The target was a bacterial dinitrogenase iron-molybdenum cofactor biosynthesis domain-containing protein.

Target sequence: MKIAVPVWEGKVSPVFDTATRLLVVQMEGRREKERFTTPLHEEEPSRRCLYLKNIGVDTLICGAISRPFFEMLSAFGMEVIAWITGPQEKVIDAWMNGCLLREEFLMPGCSHDSLYGEG

Starting minibinder sequence: NKRREEKIREWARDILAQLREYMKRGKDKKALKLHRKYLKMMKRRLEKFSDEESKELAEEVEEIIEAIDEALQ

All structures and effects of substitutions were inferred from a model's predictions rather than measured.

## Variant 1

The K7R/M42Y variant was predicted to bind about as well as the starting design, which remained the running best. In the binder's first helix, K7 had hydrogen-bonded to the target backbone at E103, E104 and L106. Arginine, also a positively charged donor, kept the bonds to E103 and L106. In the second helix, Y42 gained a contact with target M107, while binder I15 lost target V15.

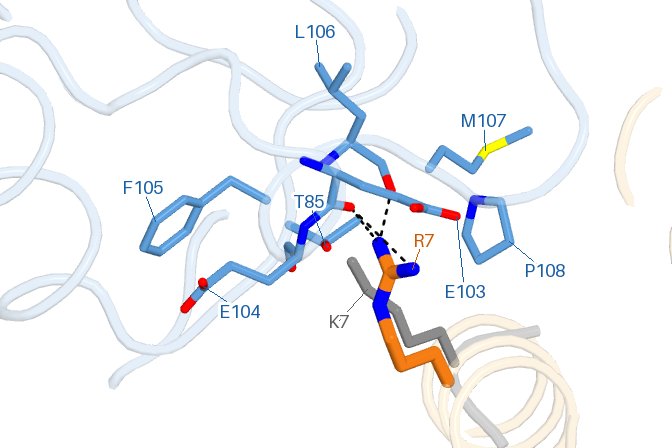
K7R beside target E103, E104 and L106, with the old side chain gray, the new one orange and target residues blue. Throughout, dashed lines are the polar contacts of just the one model drawn; some don't hold up in repeat predictions, and the text doesn't count them.

## Variant 2

The predicted effect of W11V/D14V on affinity was severely detrimental. Binder W11 had covered target P14, A64, W83, T85 and M107, while binder D14 formed a salt bridge with target K11. The variant could not be placed reliably, so the cause was uncertain, although valine offered neither the broad ring nor the charge.

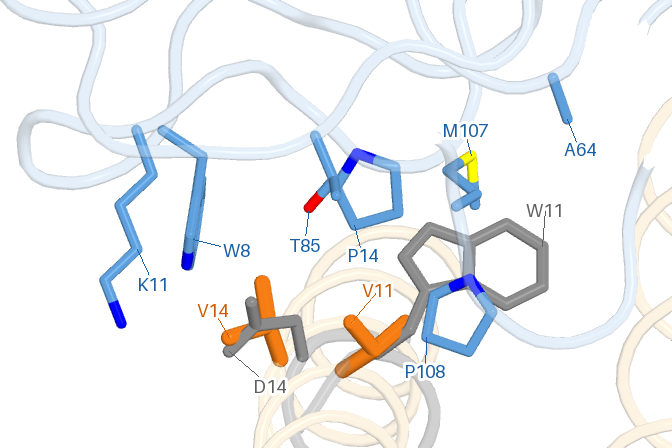
W11V/D14V near target W8, K11, P14 and M107.

## Variant 3

K7E/Y22F/Y38G rendered the binder far less potent in the prediction, with no dependable binding geometry. Glutamate could not donate the hydrogen bonds of binder K7, and glycine removed the ring that had rested on target V15, A64 and W83. Either seemed costlier than losing a hydroxyl near target T18, but the effects were not separated.

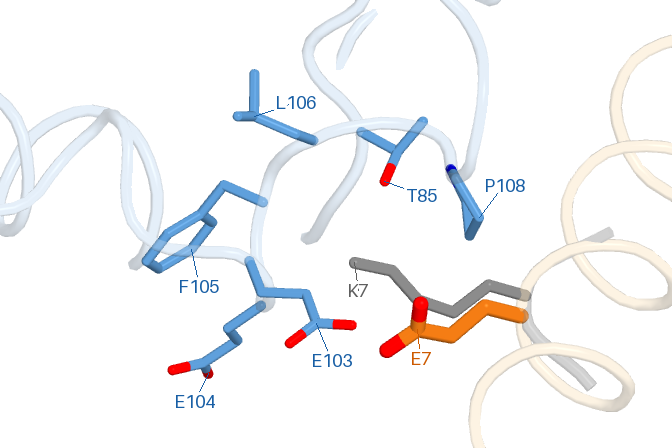
K7E laid onto the earlier design's pose, near target E103, E104 and L106.

## Variant 4

Given W11I/H35L/Y38W, the model expected greatly diminished binding and found no convincing arrangement of the complex. The substitutions shrank binder residue 11, removed the histidine that hydrogen-bonded to target T18, and enlarged the ring facing target A64 and W83. All the new residues were hydrophobic, suggesting that hydrophobicity alone could not replace shape and polar pairing.

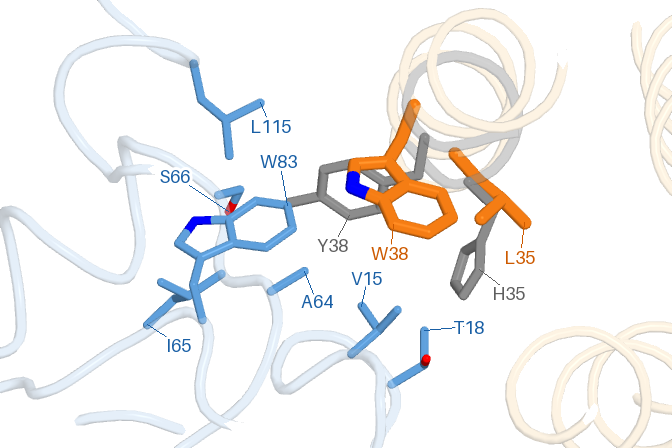
H35L/Y38W laid onto the earlier design's pose, near target V15, T18, A64 and W83.

## Variant 5

The K7G/L34E variant was predicted to bind worse than the running best. Glycine gave up the lysine's bonds to the target backbone, and E34, in the binder's second helix, brought a negative charge close to target D17. The binder shifted, plausibly through both lost anchoring and repulsion.

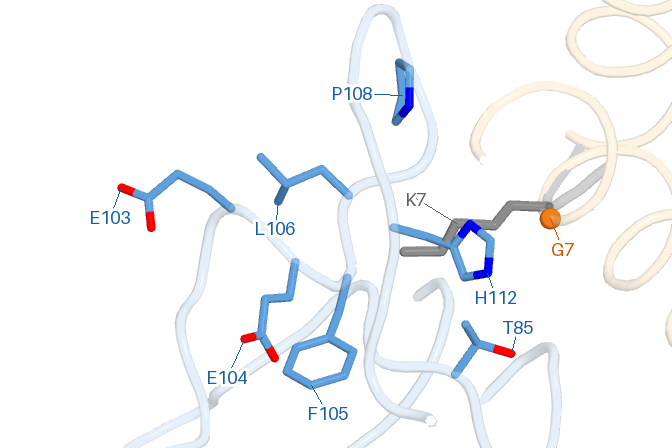
K7G beside target E103, E104, L106 and P108.

## Variant 6

The computed effect of W11V/H35F on affinity was detrimental. Binder V11 reached only target P108, abandoning the tryptophan's wide footprint. Binder F35 still lay against target V15 and T18 but lacked the ring nitrogens needed to hydrogen-bond to T18. Binder I15 and Y38 also lost touch with target V15.

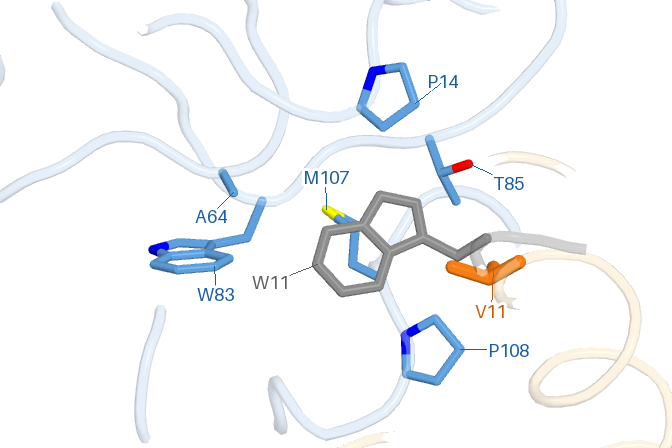
W11V among target P14, W83, M107 and P108.

## Variant 7

K7R/G26S raised the binder's predicted potency, and both substitutions were carried forward. Binder R7 made the same backbone bonds as lysine, and S26, in the loop between the helices, had no steady partner. Binder K37 gained target E118 while binder M41 lost target C110. These contacts did not explain the gain, and K7R had brought none alongside M42Y.

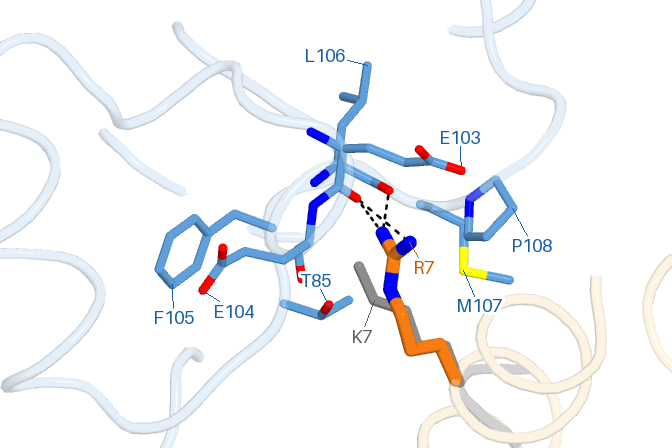
K7R beside target E103, E104, L106 and P108.

## Variant 8

Given L34F/R45Q, the model expected much weaker binding than for the new running best. Binder F34 extended beyond the leucine's contacts to target A64, I65 and W83, but Q45 lost the arginine's bond to the backbone of target P108. Binder H35 also lost its bond to target T18, and binder Y38 left target V15, hinting that the larger ring disturbed its neighbours.

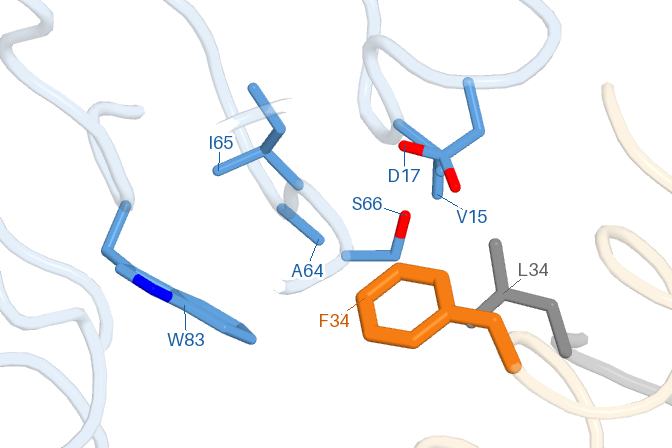
L34F among target D17, A64, I65, S66 and W83.

## Variant 9

The W11V/L34F variant bound worse than the running best in the prediction. Binder F34 again reached target A64, I65 and W83, while valine exchanged the tryptophan's contacts with target W83 and M107 for T85 and P108. Binder R7 lost its bond to target E104, so wider coverage in one place came with losses elsewhere.

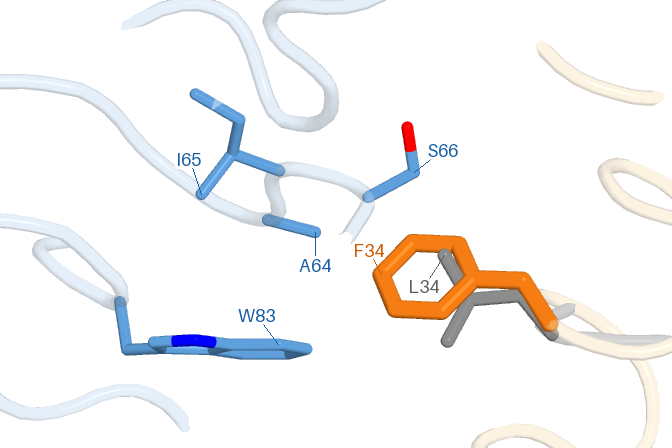
L34F near target A64, I65, S66 and W83, with the old binder laid onto the new pose.

## Variant 10

For R7L/I8Y, the expected effect on affinity was strongly detrimental, and the binder's placement became uncertain. Leucine could not reproduce the arginine's bonds to the target backbone, and tyrosine added bulk where binder I8 had met target P108. The missing donor was a plausible cause, though it was not isolated.

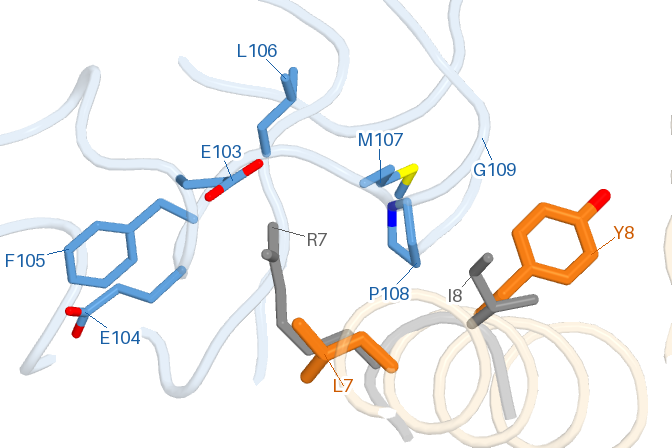
R7L/I8Y near target E103, E104, L106 and P108.

## Variant 11

R7A/A31G left the binder far less potent in the model. Binder A7 only grazed target P108 and made none of the arginine's hydrogen bonds. Binder residue 31 remained at the margin of target T18, although glycine may have destabilized the second helix.

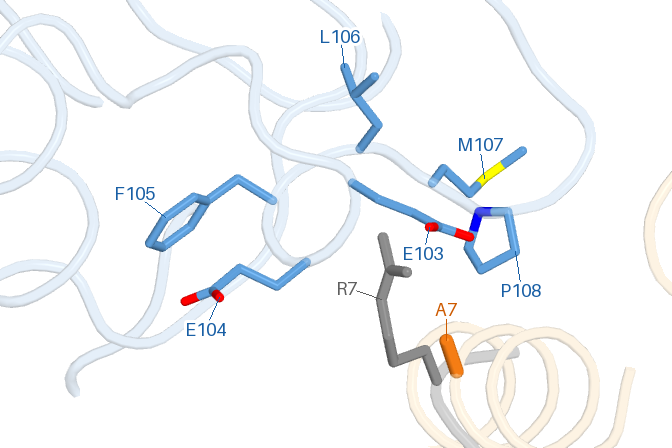
R7A beside target E103, E104, L106 and P108.

## Variant 12

Given L34F/Y38L/R45Q, the model expected improved binding, and all three substitutions entered the running best. Binder F34 spread over target V15, D17, A64, I65 and S66, binder L38 met target A64, W83 and L115, and Q45 had no steady partner.

Only Y38L distinguished this design from variant 8, so it accounted for the reversal in this background. Binder positions 34 and 38 lay one helical turn apart and faced overlapping surfaces. The smaller leucine probably made room for the phenylalanine.

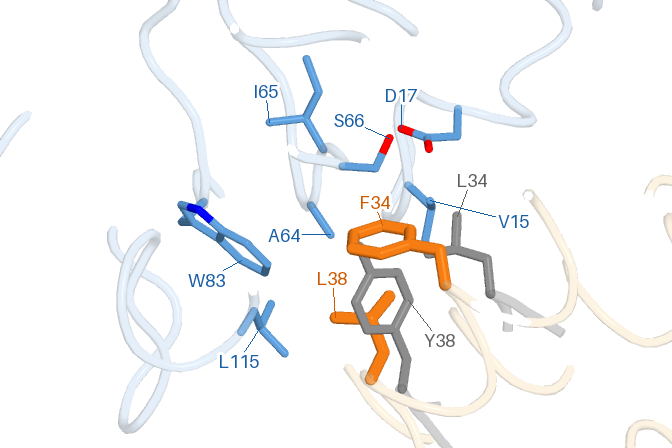
L34F/Y38L among target V15, A64, I65, W83 and L115.

## Variant 13

The R4Q/I8Y variant was predicted to bind about as well as the running best and was not retained. Both first-helix positions touched target P108 before and after, suggesting a permissive edge of the interface. The tolerance of I8Y also pointed toward R7L as the greater liability in variant 10.

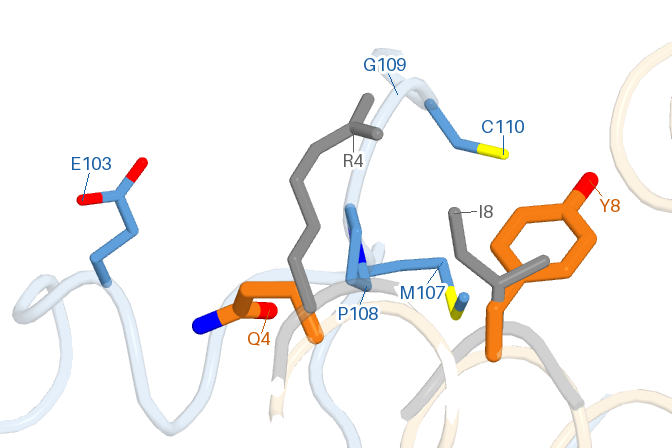
R4Q/I8Y near target E103, M107 and P108.

## Variant 14

From Q18M/D28K, no appreciable effect on affinity was expected, and the running best stood. Binder M18 kept the glutamine's contacts with target W8 and P14 but lost its hydrogen bond to S13. Binder K28 reached from the loop to target E43, and binder Y22 and H35 gained bonds to target E43 and T18, respectively, perhaps in compensation.

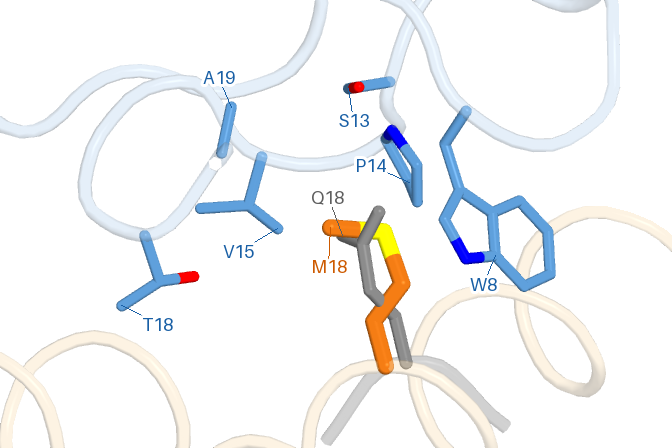
Q18M beside target W8, S13 and P14.

## Variant 15

R7K/F34L made the binder much less potent by prediction. Lysine kept the backbone bond to target E104 but lost the arginine's bonds to T85, E103 and L106, and leucine touched only target D17. Both were starting residues, but with binder Y38 already replaced, neither 34 nor 38 now supplied a ring, which may have left the patch underfilled.

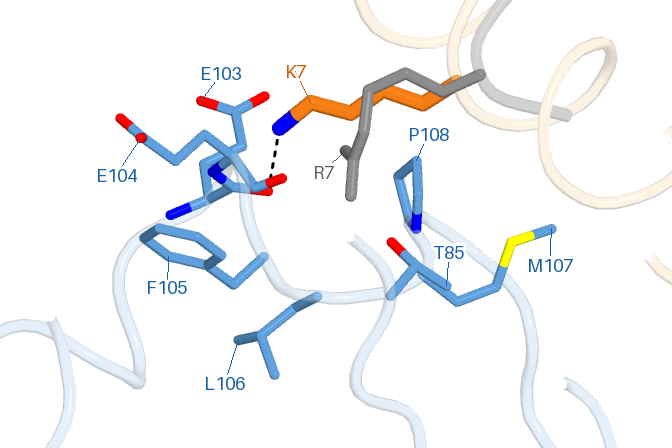
R7K beside target T85, E103, E104 and L106.

## Variant 16

Given R7K/W11V/D14P, the model expected sharply diminished binding. Lysine again lost the bonds to target E103 and L106, valine gave up target P14, A64 and W83, and proline removed the salt bridge to target K11. Lacking a backbone amide hydrogen, proline may also have strained the first helix.

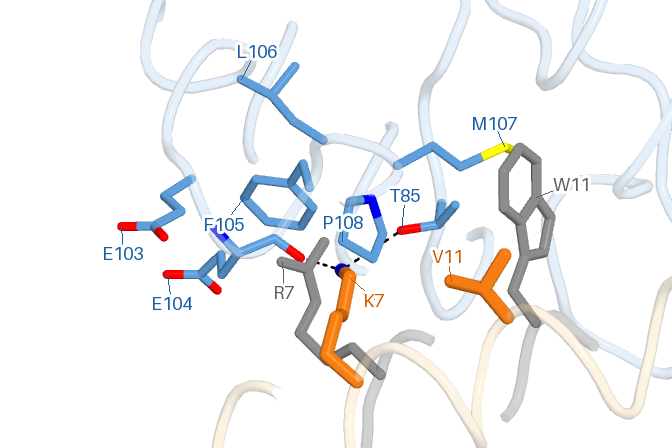
R7K/W11V near target T85, E104, M107 and P108.

## Variant 17

The W11V/D14M variant was predicted to bind better and became the running best. Binder V11 settled against target M107 and P108, while M14 traded the aspartate's salt bridge for packing against target W8, K11 and P14. Binder Q18 switched its hydrogen bonding from target S13 to T18 and the V15 backbone.

Every earlier variant containing W11V had lost ground. Here the long, flexible methionine may have compensated by covering target P14, which the tryptophan had vacated, although neither substitution was tested alone.

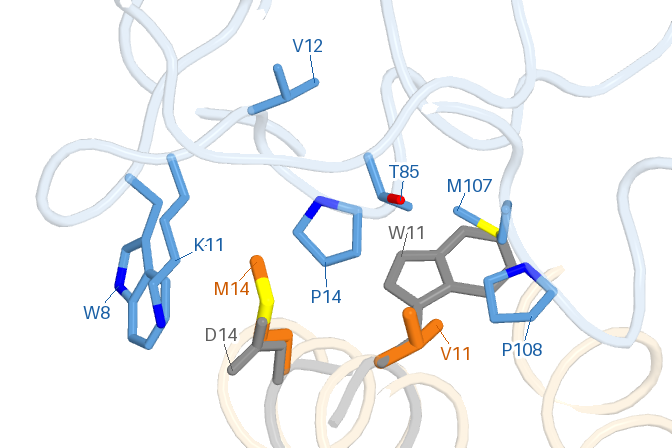
W11V/D14M among target W8, K11, P14, M107 and P108.

## Variant 18

The modelled effect of R7L/Q18R/M41V on affinity was heavily detrimental. Binder L7 touched target T85 and P108 but forfeited the backbone bonds. Binder R18 bonded to target T20 in place of V15 and T18, and binder residue 41 moved from target C110 to L115. The new contacts apparently did not make up for the old.

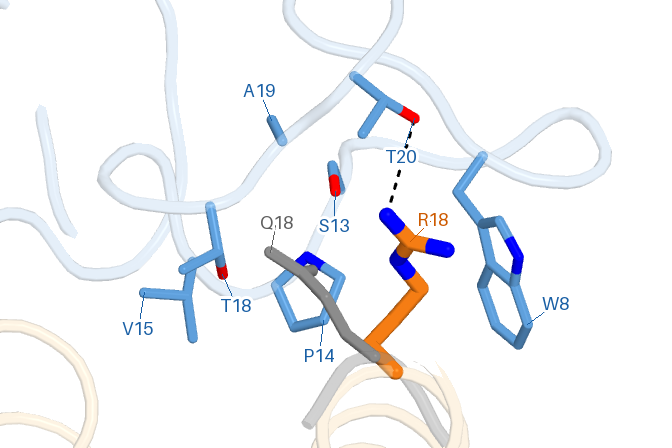
Q18R near target W8, P14, V15, T18 and T20.

## Variant 19

I8V/Y22F/A31L left the binder's predicted potency about the same and was not carried forward. Binder V8 and F22 preserved contacts with target P108 and T18, respectively, suggesting that the tyrosine hydroxyl was dispensable here. Binder L31 engaged target D17 and T18 more fully than alanine had, without net benefit to the variant.

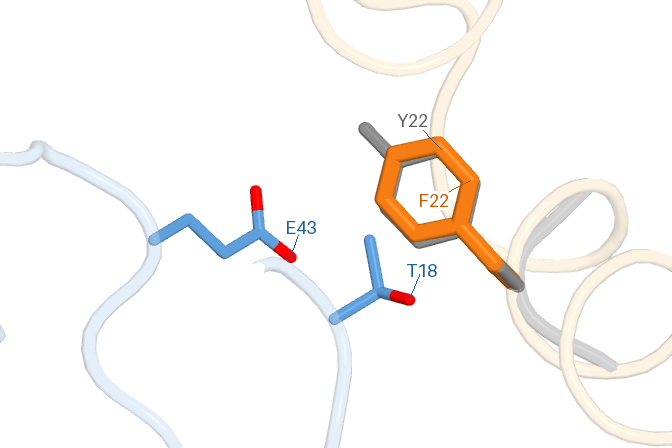
Y22F near target T18 and E43.

## What the predictions favored

The best design overall was variant 17, which carried K7R/W11V/D14M/G26S/L34F/Y38L/R45Q. Its interface was modelled with confidence, and it was predicted to bind far better than the start.

Final sequence: NKRREERIREVARMILAQLREYMKRSKDKKALKFHRKLLKMMKRQLEKFSDEESKELAEEVEEIIEAIDEALQ

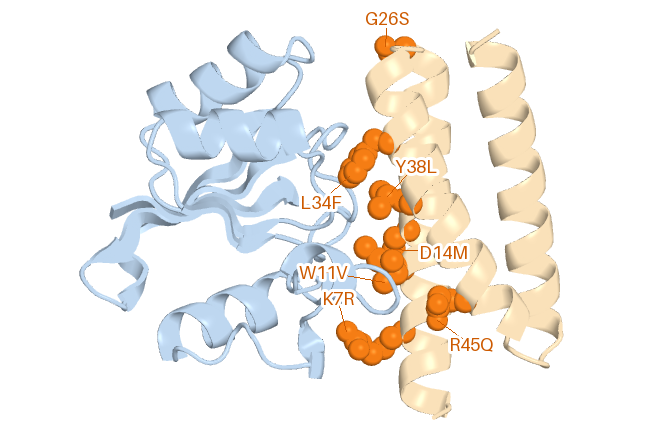
The final complex, with the target pale blue, the binder pale orange and side chains that differ from the start as orange spheres.

The predictions favored a positively charged donor at binder position 7, preferably arginine, directed at the target backbone around E104 and L106. On the second helix, they favored phenylalanine at 34 paired with leucine at 38, together covering target V15, A64, I65 and W83. On the first, they accepted tryptophan at 11 with aspartate at 14, but ultimately preferred valine with methionine, spanning target W8, P14, M107 and P108. Binder Q18 and H35 supplied polar partners for target T18, and binder R25 and S26 met target E43. Binder positions 4, 8 and 22 appeared more tolerant.

The choices to avoid, all inferred from combined substitutions, were glycine, alanine, leucine or glutamate at binder position 7, an acid facing target D17, and glycine or proline within the contacting helices. The predictions also disfavored F34 beside Y38, and shrinking W11 without a long hydrophobic side chain at 14. Neighbouring binder positions appeared best chosen as pairs that shared the target's surface without crowding it.